The starting design was a nanobody of 113 residues directed at a DUF4325 domain-containing protein from Gammaproteobacteria. All structures and outcomes described here came from computation rather than experiment, and residues are numbered sequentially along each chain.

Target: MSIIINVGEEFYPRPAGRFYTDGSHSGQRFREEILVPAISQLGTNDKLIVDFSTVTMAGSSFLEESFGGLIRKRKITKEHLLNILEIITKRKIIKERVYEYINDAKPD

Starting nanobody: DVQLVESGGGLVQPGGSLRLSCAASESISGINILAWYRQGPGEQRELVAVIFKGGTPFYADSVKGRFTISRDNAKNMVYLLMSNLRPEDTAVYYCNRPGSGPWGQGTQVTVSS

Modelled complex:
Amino acid sequence: MSIIINVGEEFYPRPAGRFYTDGSHSGQRFREEILVPAISQLGTNDKLIVDFSTVTMAGSSFLEESFGGLIRKRKITKEHLLNILEIITKRKIIKERVYEYINDAKPD
Amino acid sequence: DVQLVESGGGLVQPGGSLRLSCAASESISGINILAWYRQGPGEQRELVAVIFKGGTPFYADSVKGRFTISRDNAKNMVYLLMSNLRPEDTAVYYCNRPGSGPWGQGTQVTVSS
């Protein structure tokens, strides 16, 4: 079954910071506690829909650690991630940055 | 704001079992993500398990095969059934929503012979 994550309502409306040590709503926390569990539950042809429509601000470090970190730290391939991921947002820059960070990320 | 209150902790021998409960002050049927966390002495709080609305659960590697998370939307409860407990499972256990605000008091689990 496809999974929809409303970031602003289910996590935080102004996520920022990269690591757990940067605050309670960082990219590392979002990746480890929401994205990784959600991806692990997807079946064949399911989508992970990450909805930023209720987010008023999303920091660059948050976005890169959340999504680029899936490739760098969790070894999810770009091909797999791009096939399952859908971004909903009122701000095109968020979607553009997410896909840019995914395309630029390399496994650590 | 939904309040989540943990209970069911205690002293148990290695290899034993314990069921933790998390009672919500309001309906959880609309809450997509609920989780159990734990914090050992001098350690950072860590994720133990996640349960999605209607979905299969997710477990940290350290507890896979030993712990079972479940939710009862009708009773507004989240559970953590812990089996084959080890001394390293000793911690205060917390129930919360990922990214949510204040933490409850938690419930202490002590695994000792």
């Amino acid at each position: 079954m496809s999974i929809i994550i409303n970031v602003g309502e289910e996590f935080y409306p102004r996520p920022a910071g990269r690591f757990y040590t940067d605050g309670s709503h960082s990219g590392q926390r979002f990746r480890e506690e929401i994205l990784v569990p959600a991806i692990s539950q997807l079946g064949t042809n399911d989508k992970l829909i990450v909805d930023f429509s209720t987010v008023t601000m999303a920091g660059s470090s948050f976005l890169e650690e959340s999504f680029g970190g899936l490739i760098r730290k969790r070894k999810i391939t770009k091909e797999h991630l791009l096939n399952i991921l859908e971004i909903i947002t009122k701000r095109k820059i968020i979607k553009e940055r997410v896909y840019e960070y995914i395309n630029d990320a390399k496994p650590d | 704001d939904v309040q989540l209150v943990e209970s069911g902790g205690g002293l148990v021998q290695p290899g034993g079992s314990l069921r933790l409960s998390c009672a919500a002050s309001e309906s959880i049927s609309g809450i997509n993500i609920l989780a159990w966390y734990r914090q050992g002495p001098g350690e950072q709080r860590e994720l133990v398990a996640v349960i999605f609305k209607g979905g299969t659960p997710f477990y940290a590697d350290s507890v896979k095969g030993r712990f079972t998370i479940s939710r009862d939307n009708a009773k507004n409860m989240v559970y953590l059934l812990m089996s084959n407990l080890r001394p390293e499972d000793t911690a205060v256990y917390y129930c919360n929503r990922p990214g949510s605000g204040p933490w409850g008091q938690g419930t202490q689990v002590t695994v000792s012979s």

The nanobody sat mainly against a target helix. Its CDR2 residues V50, F52 and F58 covered the target's V36, P37, A38, S40 and Q41, with F52 also reaching I3. Framework residues Y37 and L47 met target E33, Y37 through a hydrogen bond, while binder I33 and P98 rested on I34. Binder N32 hydrogen-bonded to target E10 and the I4 backbone, and the backbone of binder G99 to H25.

## Candidate 1

With P to I at position 98, the binder was predicted to fall far short of the starting design. This CDR3 proline had rested on target I34, and the candidate had no reliable pose. Isoleucine is also hydrophobic, so proline's compact shape or backbone restraint probably mattered.

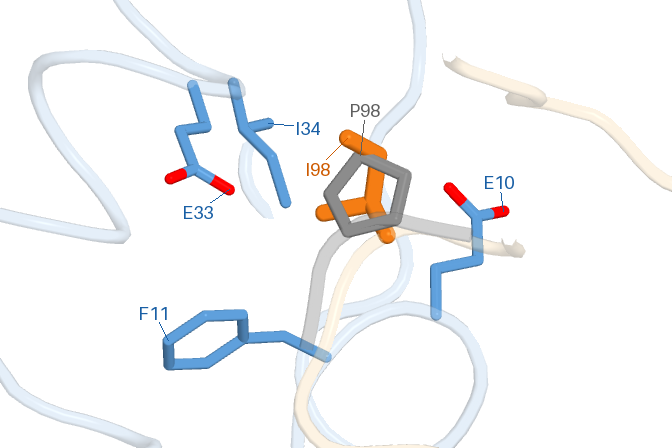
P to I at position 98 beside target E10, F11, E33 and I34, with the old side chain gray, the new one orange and target residues blue. Here and below, any dashes link polar atoms that lie close in one sampled model; a bond that most other predictions lack is treated as absent in the text.

## Candidate 2

Against the target, the form with F to Y at position 58 performed better in prediction than the starting design and became the incumbent. The ring still covered target V36, P37 and S40, and binder S100 gained a backbone hydrogen bond to R29. Tyrosine plausibly suited this partly polar surface by adding a hydroxyl without sacrificing packing.

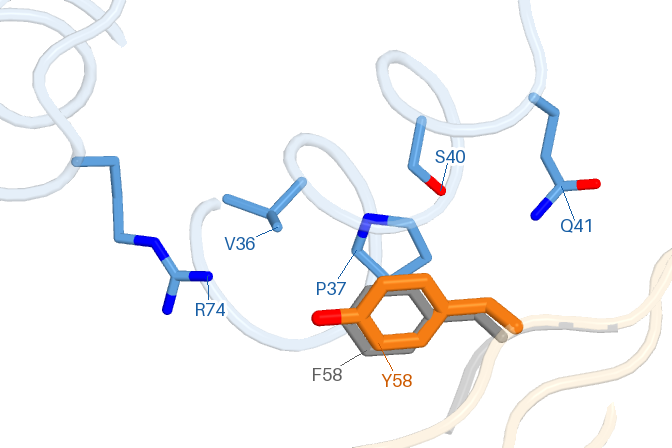
F to Y at position 58, with target V36, P37, S40 and R74.

## Candidate 3

Relative to the incumbent, S to V at position 100 lowered predicted affinity. The backbone bond to target R29 disappeared and valine found no lasting partner, although binder F52 gained contact with I3. A branched side chain may have constrained CDR3 unfavorably.

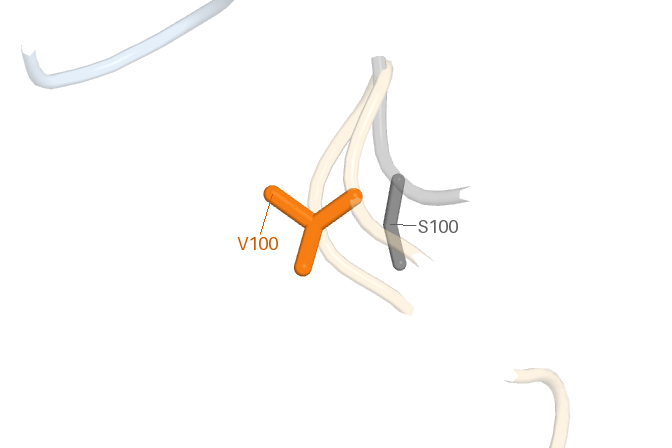
S to V at position 100, with no target residue near enough to draw.

## Candidate 4

Carrying N to R at position 32, the binder was expected to underperform the incumbent badly. The CDR1 bonds to target E10 and the I4 backbone gave way to an uncertain pose. Although its charge complements glutamate, arginine was perhaps too long for the site.

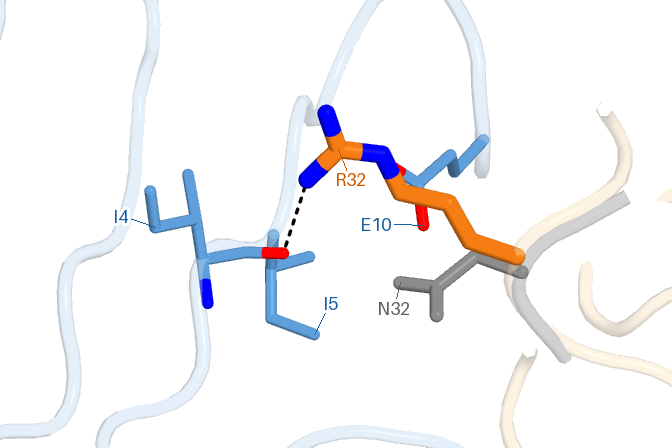
N to R at position 32, with target I4, I5 and E10.

## Candidate 5

The form with V to F at position 50 performed worse than the incumbent in the model. Valine had lain against target P37, whereas phenylalanine met I3 and Q41 in a different pose, suggesting that the original arrangement had no room for the ring.

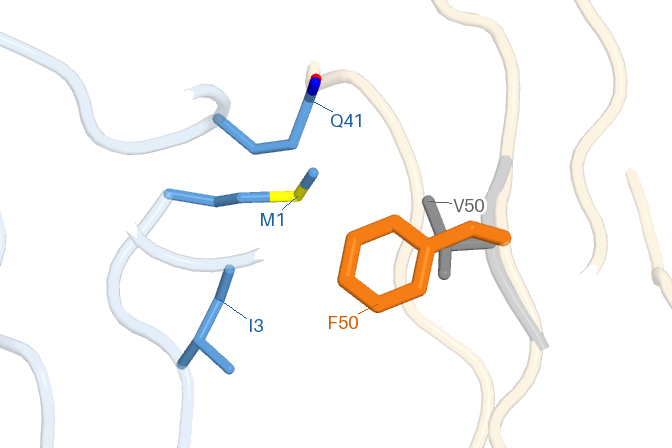
V to F at position 50, with target M1, I3 and Q41 and the old binder laid onto the new pose.

## Candidate 6

Measured against the incumbent, Y to D at position 58 sharply lowered computed affinity. Tyrosine had spanned target V36, P37 and S40; aspartate yielded no dependable pose. A short, charged group was presumably poor cover for valine and proline.

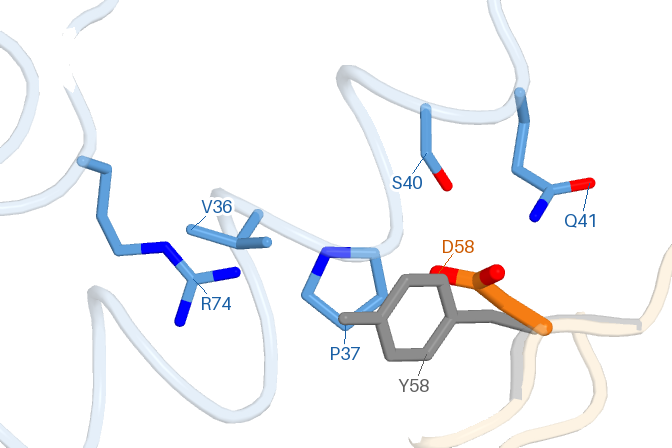
Y to D at position 58, laid onto the earlier pose, with target V36, P37, S40 and R74.

## Candidate 7

With G to Q at position 54, the binder was predicted to outbind the incumbent by a wide margin, and it took over that role. Glycine had made no lasting contact, and glutamine only grazed target Q41. Binder T56 lost its packing on Q41, and S100 its bond to R29. These contacts did not explain the gain.

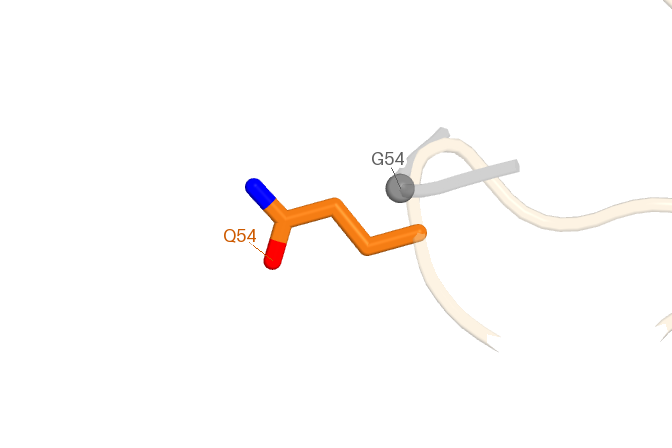
G to Q at position 54, with no target residue near enough to draw.

## Candidate 8

The form with Y to I at position 58 fared far worse than the incumbent in prediction. By now tyrosine both covered target V36, P37 and S40 and hydrogen-bonded to R74. Isoleucine gave no reliable pose, implying that hydrophobicity could not replace a broad ring.

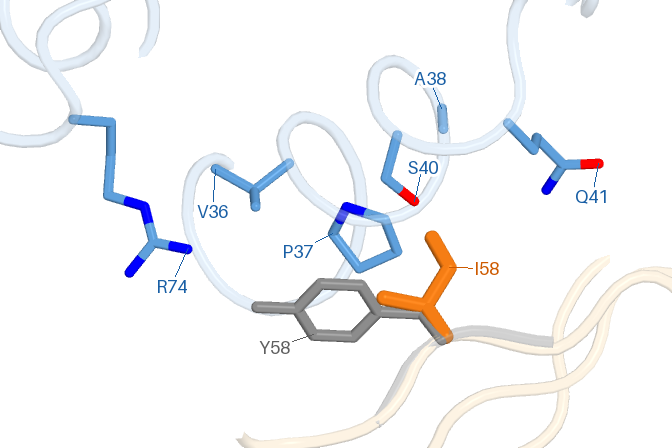
Y to I at position 58, laid onto the earlier pose, with target V36, P37, S40 and R74.

## Candidate 9

With the incumbent as the baseline, F to H at position 52 greatly reduced modelled affinity. Phenylalanine had pressed against target P37, A38 and Q41, and with histidine the pose was uncertain. The smaller, more polar ring was probably ill suited to this largely nonpolar patch.

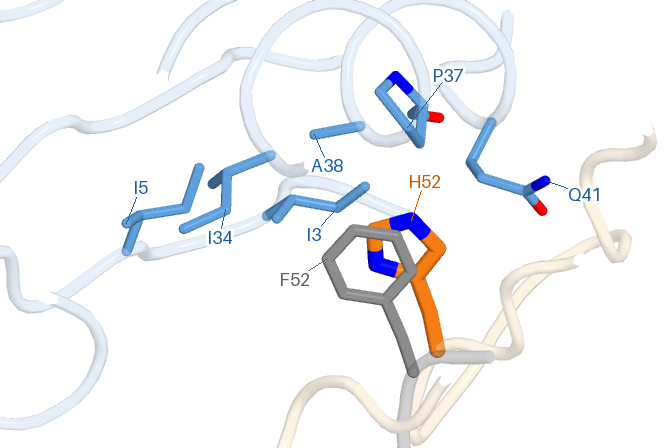
F to H at position 52, with target I3, P37, A38 and Q41.

## Candidate 10

Given N to D at position 32, the binder was expected to trail far behind the incumbent. Aspartate still touched target E10, now through a backbone hydrogen bond, but brought two negative charges together, a likely source of repulsion. Binder I33 gained contacts with E10 and F52 with I3, while L47, F52 and Y58 lost their packing on E33, Q41 and V36, respectively.

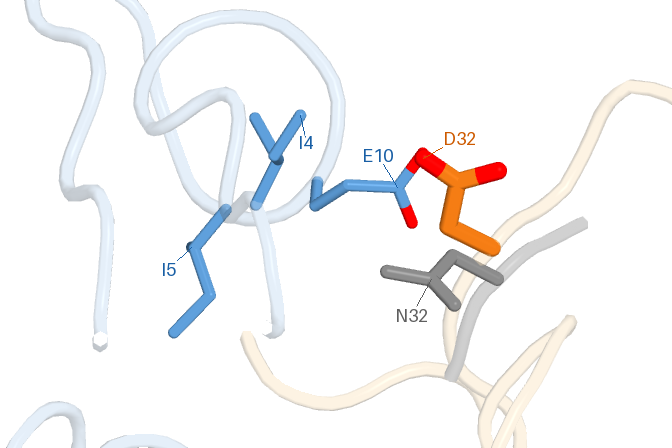
N to D at position 32, with target I4, I5 and E10.

## Candidate 11

Against the target, the form with F to A at position 52 was computed to perform far below the incumbent. No dependable pose remained, presumably because a methyl group could not fill the space over target P37, A38 and Q41.

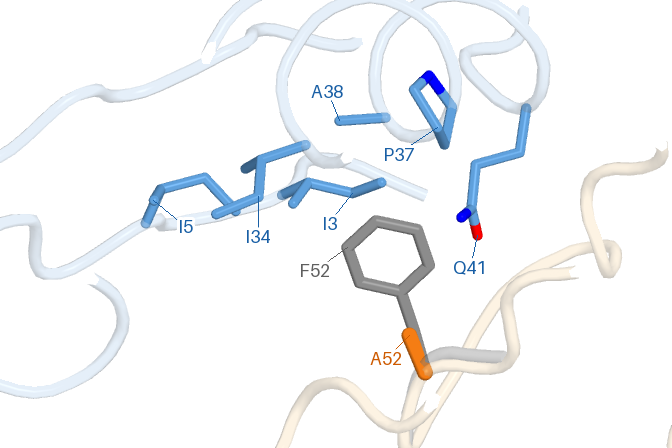
F to A at position 52, laid onto the earlier pose, with target I3, P37, A38 and Q41.

## Candidate 12

Relative to the incumbent, G to T at position 55 weakened predicted binding. Glycine had brushed target Q41, whereas threonine leaned on I3. Binder N32 and T56 gained hydrogen bonds to the I4 backbone and Q41, but F52 lost Q41 and Y58 its bond to R74. The added side chain may have shifted CDR2 unfavorably.

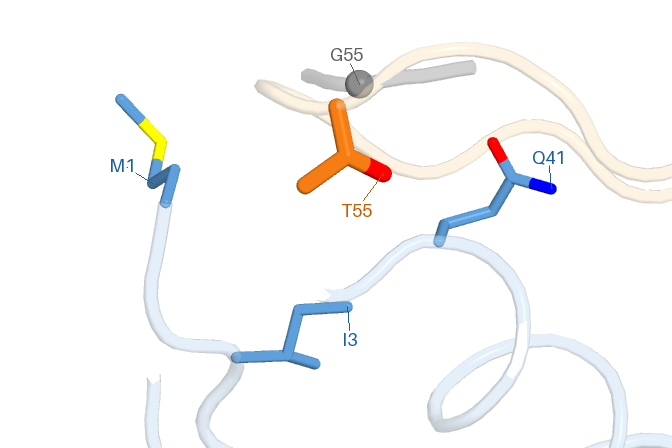
G to T at position 55, with target M1, I3 and Q41.

## Candidate 13

With G to I at position 99, the binder was predicted to underperform the incumbent severely. Isoleucine reached target F11 and binder N32 regained its bond to I4, but the backbone bond to H25 was lost, as was P98's packing on E33. The new hydrophobic contact apparently could not compensate.

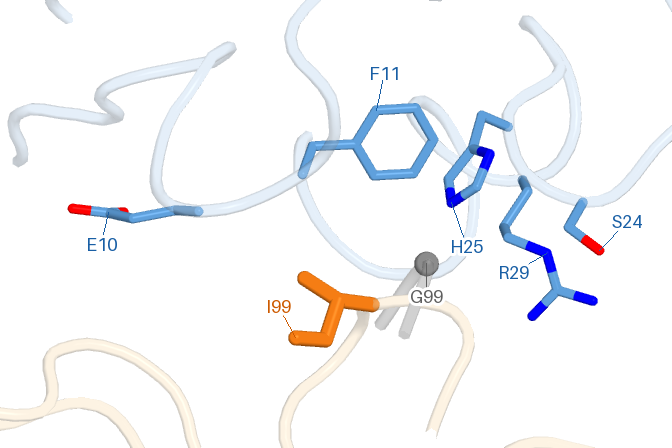
G to I at position 99, with target E10, F11, H25 and R29.

## Candidate 14

The form with T to Q at position 56 performed on a par with the incumbent in the model and was not retained. A glancing contact with target Q41 became a backbone hydrogen bond, which requires no particular side chain and brought no evident benefit.

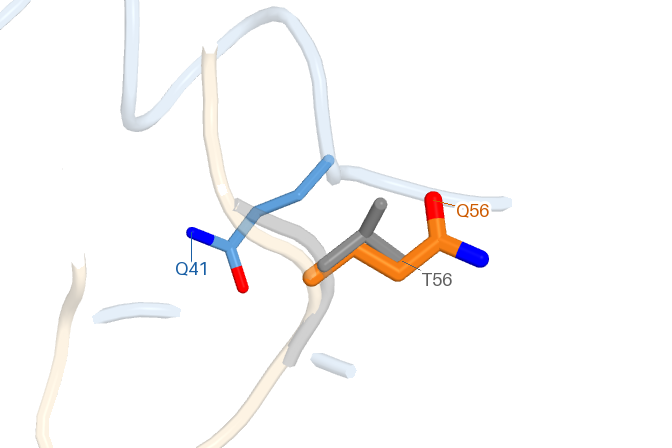
T to Q at position 56, with target Q41.

## Candidate 15

Against the incumbent baseline, N to Y at position 32 cut predicted affinity steeply. Asparagine's hydrogen bond and packing with target E10 gave way to an unreliable pose. Like arginine, tyrosine was probably too bulky.

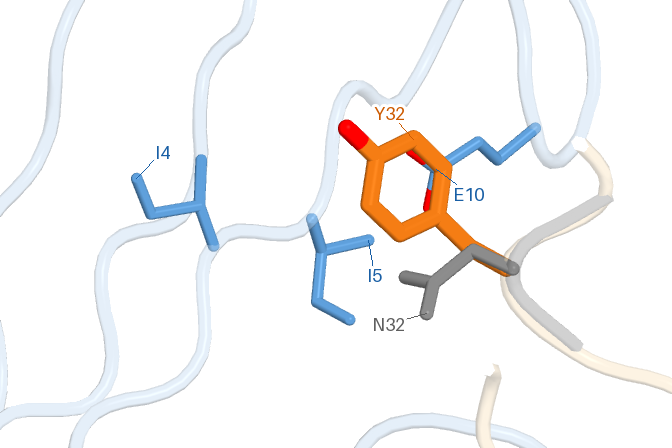
N to Y at position 32, laid onto the earlier pose, with target I4, I5 and E10.

## Candidate 16

Carrying G to N at position 99, the binder was expected to bind less well than the incumbent, though the drop was smaller than with isoleucine. Again the side chain met target F11, while the H25 bond and P98's contact with E33 vanished. Binder N32 gained a bond to I4, and T56 packing on Q41. Polar or nonpolar, a side chain here seemed to displace the loop.

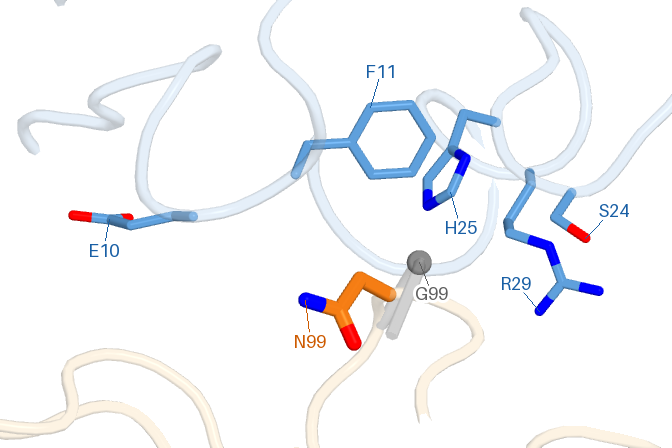
G to N at position 99, with target E10, F11, H25 and R29.

## Candidate 17

The form with S to G at position 100 performed better in prediction than the incumbent and replaced it. Neither residue made lasting contact with the target, but binder R97 gained a hydrogen bond to the E10 backbone. Where valine may have constrained CDR3, glycine may have let it settle.

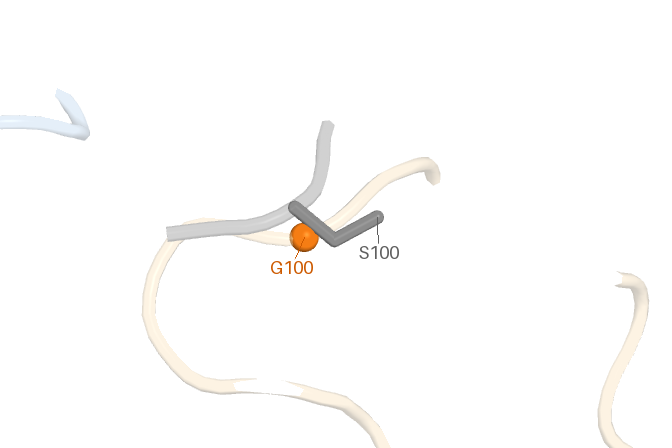
S to G at position 100, with no target residue near enough to draw.

## The final design

The best design combined F to Y at position 58, G to Q at position 54 and S to G at position 100. It was predicted to bind far better than the start, with a confidently modelled interface in which binder Q54 now rested on target M1.

Final nanobody: DVQLVESGGGLVQPGGSLRLSCAASESISGINILAWYRQGPGEQRELVAVIFKQGTPYYADSVKGRFTISRDNAKNMVYLLMSNLRPEDTAVYYCNRPGGGPWGQGTQVTVSS

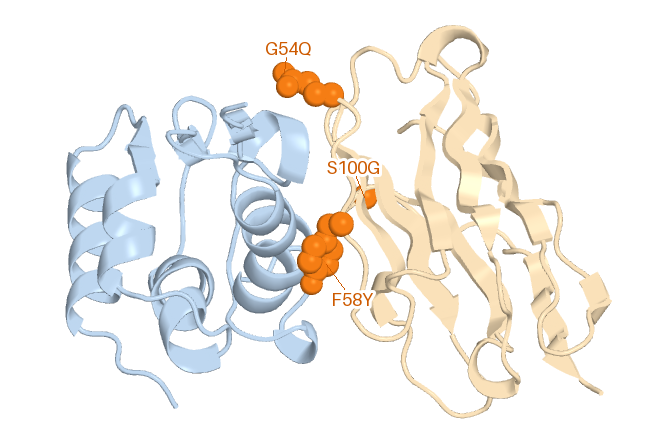
The final complex, with the target pale blue, the binder pale orange and side chains that differ from the start as orange spheres.

The predictions favored aromatic cover of the target helix around P37: phenylalanine at binder position 52, tyrosine at 58 within reach of target R74, and a compact valine at 50. Target E10 was best served by the small, neutral asparagine at 32. Binder Y37 and L47 held target E33 in the final design, though neither was varied. In CDR3, the preference was for proline at 98 and glycine at 99 and 100, with the backbone of 99 bonded to target H25. Glutamine was favored over glycine at 54 for unclear reasons, and 56 accepted threonine or glutamine. The predictions argued against bulk or negative charge at 32, smaller or nonaromatic residues at 52 and 58, and larger side chains at 50, 55, 99 and 100.